The target is a CBS domain containing protein from Methylobacter. Its binding site combines an exposed strand edge, the face of a helix and the adjoining loops.

Target sequence: MIVADIMTANPVTVNMDTELLVIKDIFDHVYFHHLLVENESDKTIAGVISDCDLLSALSPYIHTASETLRDIETLQKRAHQIMSRQIDTVTPTTDCNIAVQKMLDADISCLPVVGDDKVILGIVTWKDFLIHYLKQQSPKTISALL

Starting minibinder, 75 residues: MSELEEILEKMKNATTSGELFYYLLALYRYFFKELGSKKEALEKVIEKHRKYRKNYDSKKDEKIVKELYKAIMNQ

Computed backbone of the complex, before any changes:
Amino acid sequence: MIVADIMTANPVTVNMDTELLVIKDIFDHVYFHHLLVENESDKTIAGVISDCDLLSALSPYIHTASETLRDIETLQKRAHQIMSRQIDTVTPTTDCNIAVQKMLDADISCLPVVGDDKVILGIVTWKDFLIHYLKQQSPKTISALL
Amino acid sequence: MSELEEILEKMKNATTSGELFYYLLALYRYFFKELGSKKEALEKVIEKHRKYRKNYDSKKDEKIVKELYKAIMNQ
């Protein structure tokens, strides 16, 4: 089984100059936890931002009674200021066991899927593997296990 | 430029799918204030997206519209 069989194709991306206020609004309205960051000129992978990375970068006082102008200014930071730049990737033809091993060895929950020139093609996460595992738990498969 | 025209211009020219999602959500909020209905506001967003989007990509753009629909209707 290869990564292309389970990956999310055409993932949601931002560019390196995207403000954190945009990224926050995206994460507030979606159920996925990672955004891929593109290089502006060629759509190659530049980095990854998790919702945890965002949370760590923003003031905890935003939208509270204690909010100051300095707290709001954390929303004006850019994607490149908080993104992970040293990222492991896989290709669509990578064996899923290799992808799982990479995630375990690096203690990461997300792998960008890239083409030959590092153009973004997809994303694979632990959720993708869990969904695939559940799809293999058919009633007929369970019956065959005695 | 009106608020609507500013949002439309940004949506028209969005260069990443995340930015497209952000400005489609802004359009939704604009129309929801006017119409008071999630369904009617989303229909307006879809109409404006099809009409004004520069470099429409049926795979990427339609995926983002689906993500918007989930975000609005599942809340």

Binder residues 16 to 18, at the entry to helix 2, hydrogen bond to T13 on the target strand. Helix 2 continues along the target helix from V22 to H29, while binder helix 4 meets the target loops at N10 and Y31. Each step alters the best design so far, called the parent. All structures and effects described here are computed predictions, untested by experiment.

## Step 1: positions 21 and 29

The binder receives F to V at position 21 and R to N at position 29, both in helix 2. F21 rests against target I26, H29 and V30, while R29 forms a salt bridge with target D25 and a hydrogen bond to target H29.

The variant is expected to be a weaker binder, so the starting design stays. No reliable pose emerges. Lost nonpolar contact, lost charge pairing or both could be responsible.

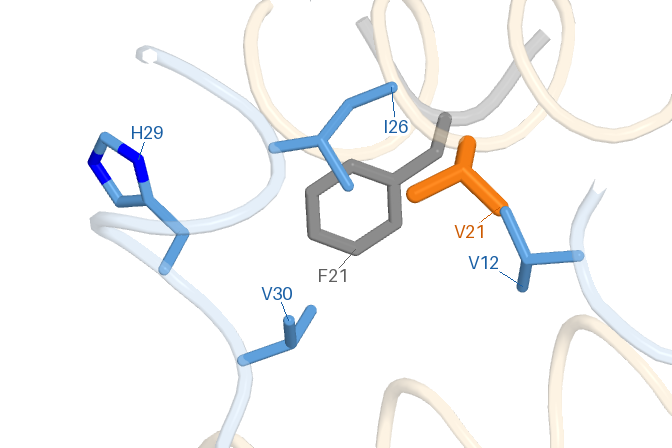
F to V at position 21, with the old side chain gray, the new one orange, and target V12, I26, H29 and V30 blue. Throughout, dashed lines are the polar contacts of just the one model drawn; the discussion ignores those that don't recur across predictions.

## Step 2: position 63

In helix 4, K to N at position 63 replaces a lysine that hydrogen bonds to the backbone of target A9.

A much stronger binder is expected, and this design becomes the parent. N63 bonds to the backbone of target N10 instead. The short amide may hold this loop at a smaller cost in flexibility than lysine does.

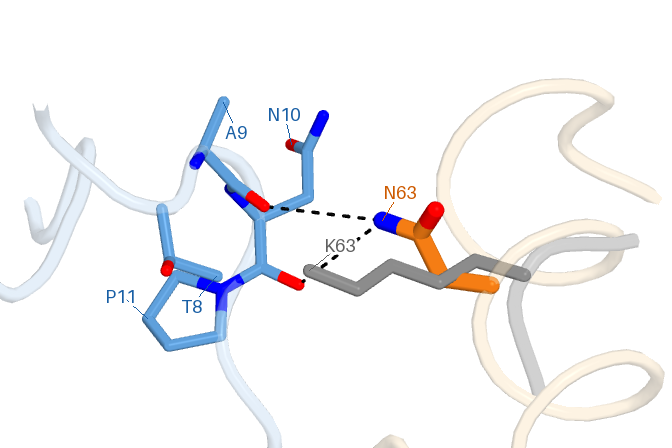
K to N at position 63, beside target T8, A9, N10 and P11.

## Step 3: positions 17 and 21

S to L at position 17 accompanies F to S at position 21. The serine hydrogen bonds to the backbone of target P11 and T13, and the phenylalanine covers target I26, H29 and V30.

This pair is expected to give a much weaker binder and is dropped. Its placement is uncertain, but leucine lacks the bonding hydroxyl and serine offers little to a nonpolar patch, so either could contribute.

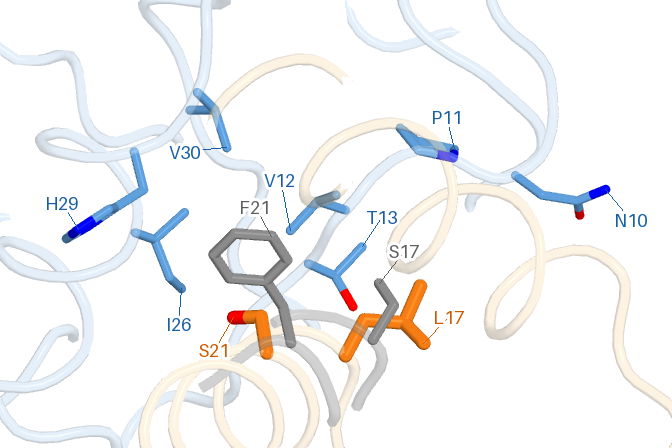
S to L at position 17 and F to S at position 21, near target P11, T13, I26 and V30.

## Step 4: position 29

The single replacement R to M at position 29 changes the arginine paired with target D25.

The result is expected to be a much weaker binder, and R29 stays. No dependable complex is predicted. Methionine is long but uncharged, which suggests that the salt bridge is what matters here.

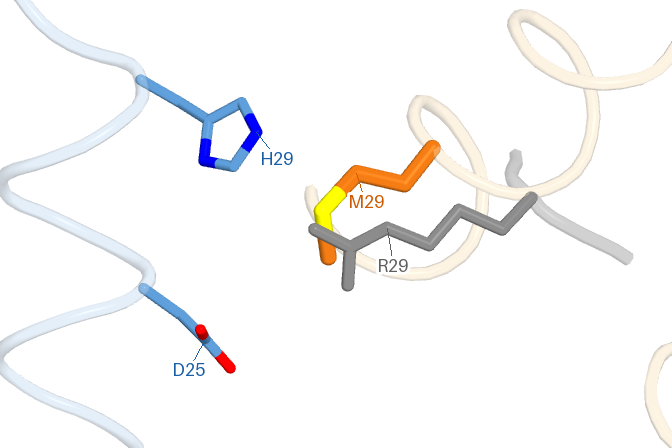
R to M at position 29, with target D25 and H29.

## Step 5: position 67

E to D at position 67 shortens a helix 4 side chain that lies against target F32.

The variant is expected to be a weaker binder and is set aside. D67 only grazes target V12 and F32. Since the charge is unchanged, shorter reach or the lower helix propensity of aspartate is the likely cause.

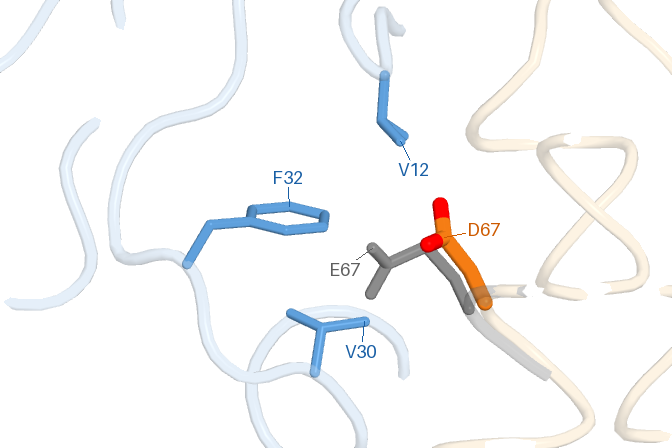
E to D at position 67, near target V12, V30 and F32.

## Step 6: positions 19 and 22

Helix 2 takes E to Q at position 19 and Y to N at position 22. E19 brushes target T13, N15 and T18, whereas Y22 sits against target L21, V22 and D25.

A much weaker binder is expected, and neither replacement is kept. The bound arrangement is unresolved. Losing the broad tyrosine ring is a plausible cause, although the lost charge at 19 may also count.

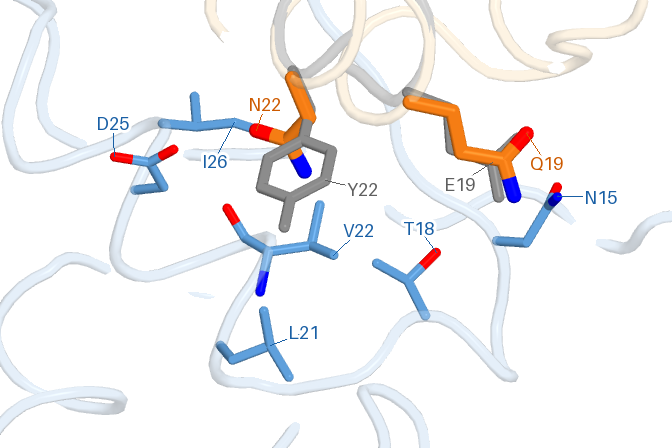
Y to N at position 22 and E to Q at position 19, laid onto the parent's pose near target T18, L21, V22 and D25.

## Step 7: positions 21 and 71

F to L at position 21 is combined with A to L at position 71. F21 contacts target I26, H29 and V30, and A71 meets the same histidine from helix 4.

The combination is expected to be a much weaker binder, leaving the parent in place. L21 lightly touches target V12, I26 and V30, L71 lies against target H29 and V30, and binder Y22 loses contact with target L21. Added bulk at 71 may shift the binder, though this step does not separate the replacements.

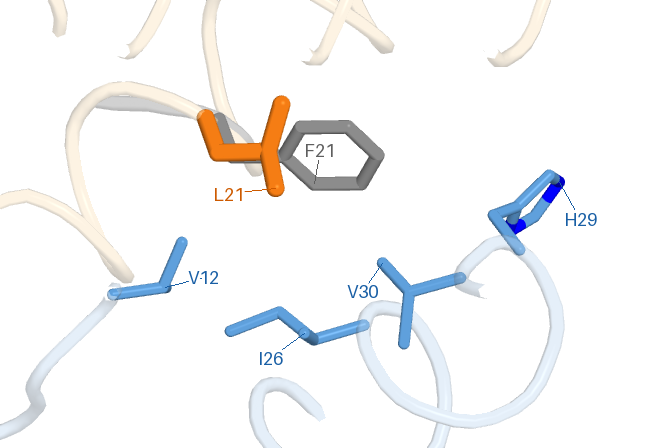
F to L at position 21, facing target V12, I26, H29 and V30.

## Step 8: positions 21 and 25

F to V at position 21 and L to V at position 25 alter successive turns of helix 2. Both original residues touch target H29, and F21 also reaches target I26 and V30.

This design is expected to be a much weaker binder and is discarded. It cannot be placed reliably. Valine is short and branches near the backbone, so it may reach poorly and destabilize the helix.

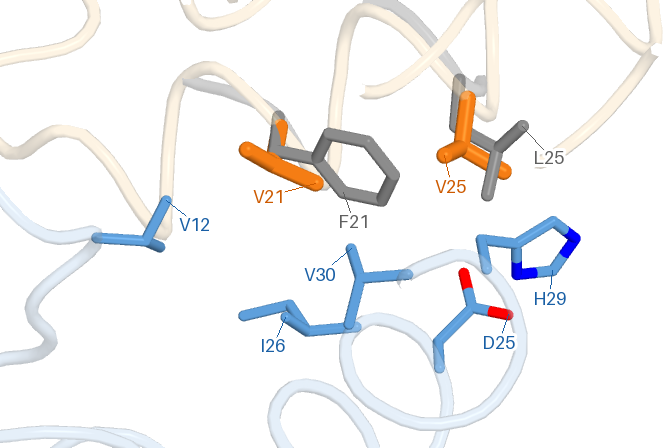
F to V at position 21 and L to V at position 25, with target D25, I26, H29 and V30.

## Step 9: positions 17 and 25

S to L at position 17 now comes with L to Y at position 25. S17 bonds to the target backbone at P11 and T13, and L25 leans on target H29.

The expectation is a much weaker binder, and the parent stands. With no trustworthy pose, the missing hydroxyl at 17 and crowding by either larger residue all remain possible explanations.

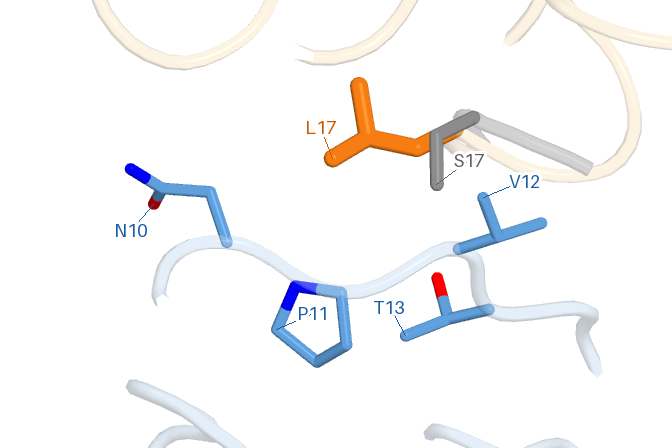
S to L at position 17, beside target N10, P11, V12 and T13.

## Step 10: positions 16 and 63

The replacements are T to H at position 16 and N to Y at position 63. Loop residue T16 bonds to the backbone of target T13 and nestles against target V14, N15 and E38. N63 bonds to the backbone of target N10.

The variant is expected to be a much weaker binder and is not retained. Its contacts cannot be assigned. Rings may fit poorly where small polar groups approach the target backbone.

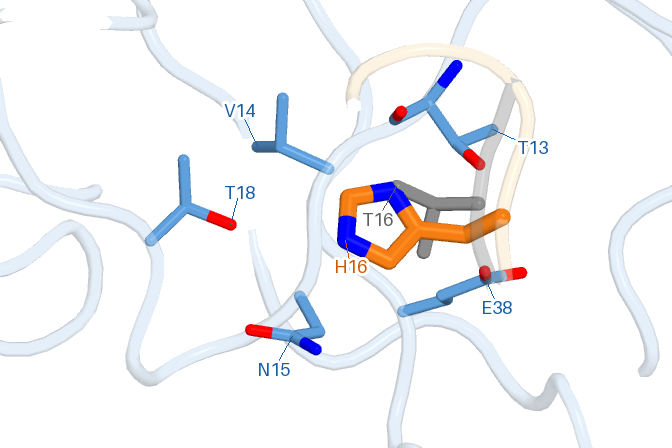
T to H at position 16, among target T13, V14, N15, T18 and E38.

## Step 11: positions 21 and 67

F to D at position 21 joins E to R at position 67. In the parent, F21 covers target I26, H29 and V30, and E67 adjoins target F32.

A much weaker binder is expected, so both are dropped. No clear pose is found. Burying aspartate against nonpolar residues is probably costly, and the charge reversal at 67 may add to that.

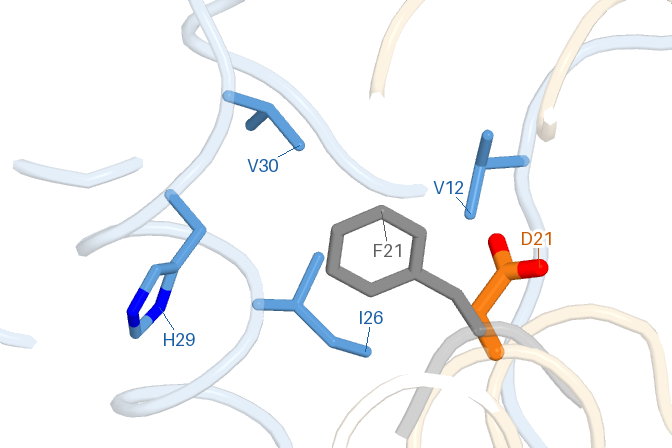
F to D at position 21, laid onto the parent's pose beside target V12, I26, H29 and V30.

## Step 12: positions 60 and 70

Helix 4 receives K to F at position 60 and K to R at position 70. These lysines rest on target N10 and Y31, respectively.

Together they are expected to make a weaker binder, and the lysines stay. R70 still meets target Y31, but F60 finds no consistent partner. A nonpolar ring may be poorly suited to this polar edge, though the contacts do not establish which replacement is responsible.

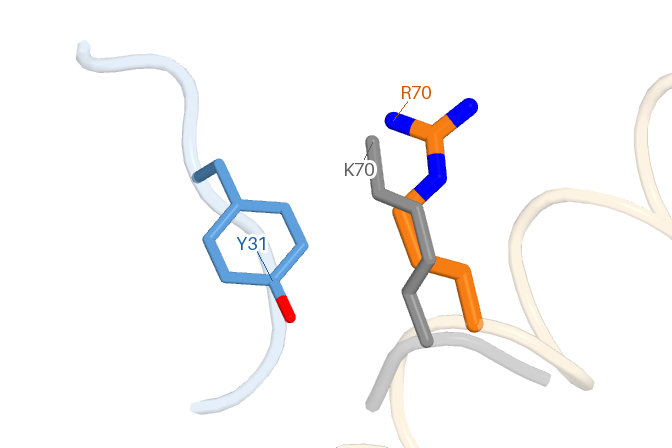
K to R at position 70, next to target Y31.

## Step 13: position 19

E to K at position 19 reverses the charge of a residue that only skims target T13, N15 and T18.

The variant is expected to be a much weaker binder, so E19 remains. No reliable complex emerges, and the parent's light contacts do not explain so large an effect. Altered electrostatics is one possibility, since positive charge is generally unfavorable near the start of a helix.

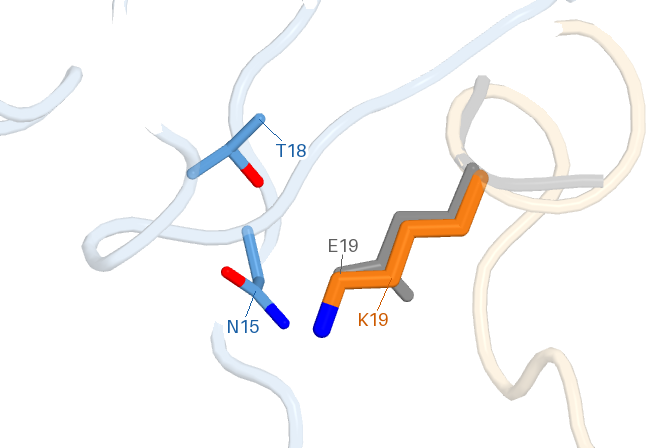
E to K at position 19, near target N15 and T18.

## Step 14: positions 21 and 67

F to S at position 21 and E to A at position 67 shrink two side chains. The first touches target I26, H29 and V30, and the second target F32.

This design is expected to be a much weaker binder and is set aside. Its pose is uncertain, but the smaller residues probably leave one or both target surfaces uncovered.

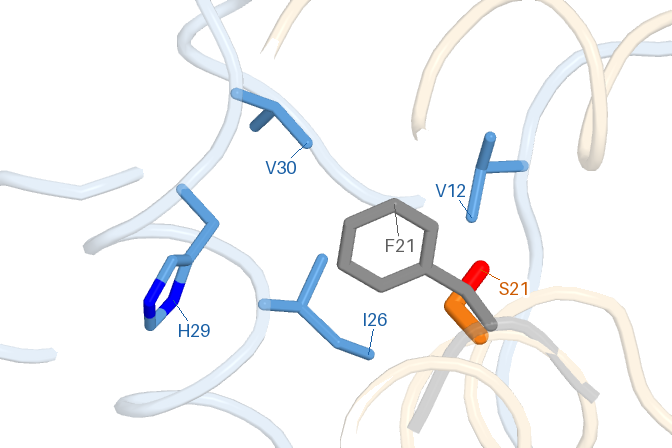
F to S at position 21, laid onto the parent's pose with target V12, I26, H29 and V30.

## Step 15: positions 7 and 21

I to L at position 7 is paired with F to L at position 21. I7, in helix 1, has no persistent target contact, while F21 lies on target I26, H29 and V30.

The result is expected to be a stronger binder and becomes the parent. L7 likewise has no steady partner, and L21 only brushes target I26 and V30, so the contacts do not explain the gain. Better packing within the binder is possible, but neither replacement can be credited alone. Leucine's acceptability at 21 here points to L71 as the likely problem in step 7.

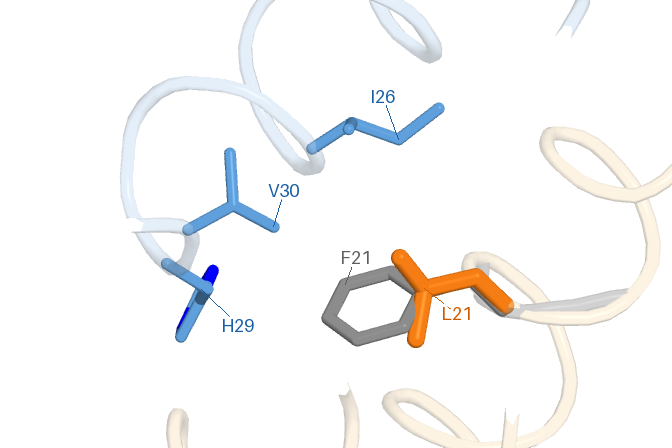
F to L at position 21, beside target I26, H29 and V30.

## Step 16: position 60

K to R at position 60 exchanges the lysine against target N10 for another positive residue.

The variant is expected to be about as strong a binder as the parent, which is kept. R60 makes no lasting target contact, while binder S17 gains a hydrogen bond to target T13. These changes may offset each other, or both may matter little.

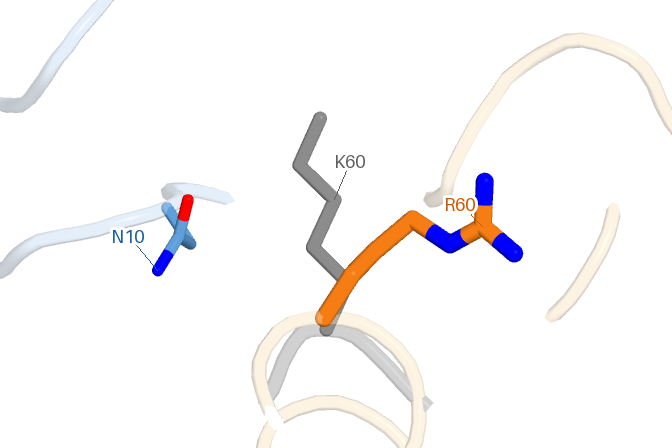
K to R at position 60, with target N10.

## Step 17: position 17

S to T at position 17 adds a methyl group to the residue that bonds to the backbone of target P11 and T13.

A weaker binder is expected, and serine stays. T17 keeps the same hydrogen bonds, so the contacts offer no explanation. The branched side chain may fit less comfortably at the start of the helix.

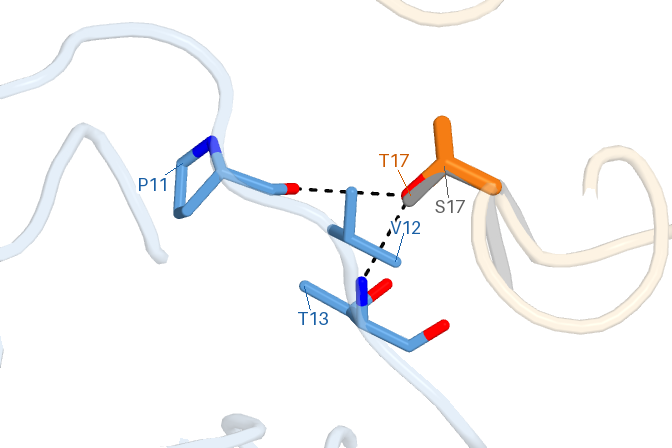
S to T at position 17, near target P11, V12 and T13.

## Final design and target preferences

The best design comes from step 15 and is expected to be a much stronger binder than the starting design. It carries I to L at position 7, F to L at position 21 and K to N at position 63, and its interface is predicted with confidence.

Final sequence: MSELEELLEKMKNATTSGELLYYLLALYRYFFKELGSKKEALEKVIEKHRKYRKNYDSKKDENIVKELYKAIMNQ

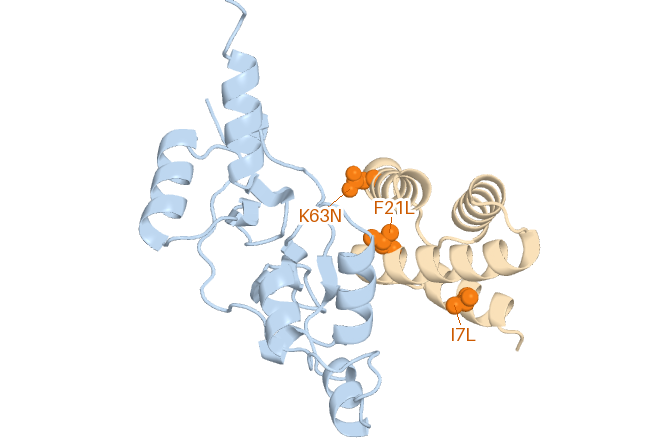
The final complex, with the target pale blue, the binder pale orange and the side chains that differ from the start as orange spheres.

The predictions favor small polar side chains facing the target backbone from N10 to T13. Binder T16 and S17, assisted by the backbone of G18, hold the strand edge, and serine is preferred to threonine at 17. Asparagine at 63, bonded to target N10, gives the only gain traced to a single replacement.

Along the target helix, the predictions favor arginine at binder position 29 to pair with target D25, and a sizeable nonpolar residue, leucine or phenylalanine, at 21. The favored design also keeps Y22 against target V22 and D25, and L25 and A71 against target H29, although these were only varied in pairs. Glutamate is preferred to aspartate at 67, beside target F32, and binder N74 engages target Y31.

The predictions argue against removing the charge at 29 or placing lysine at 19. Less directly, the paired replacements caution against small or charged residues at 21 and bulky ones at 16, 17, 63 and 71.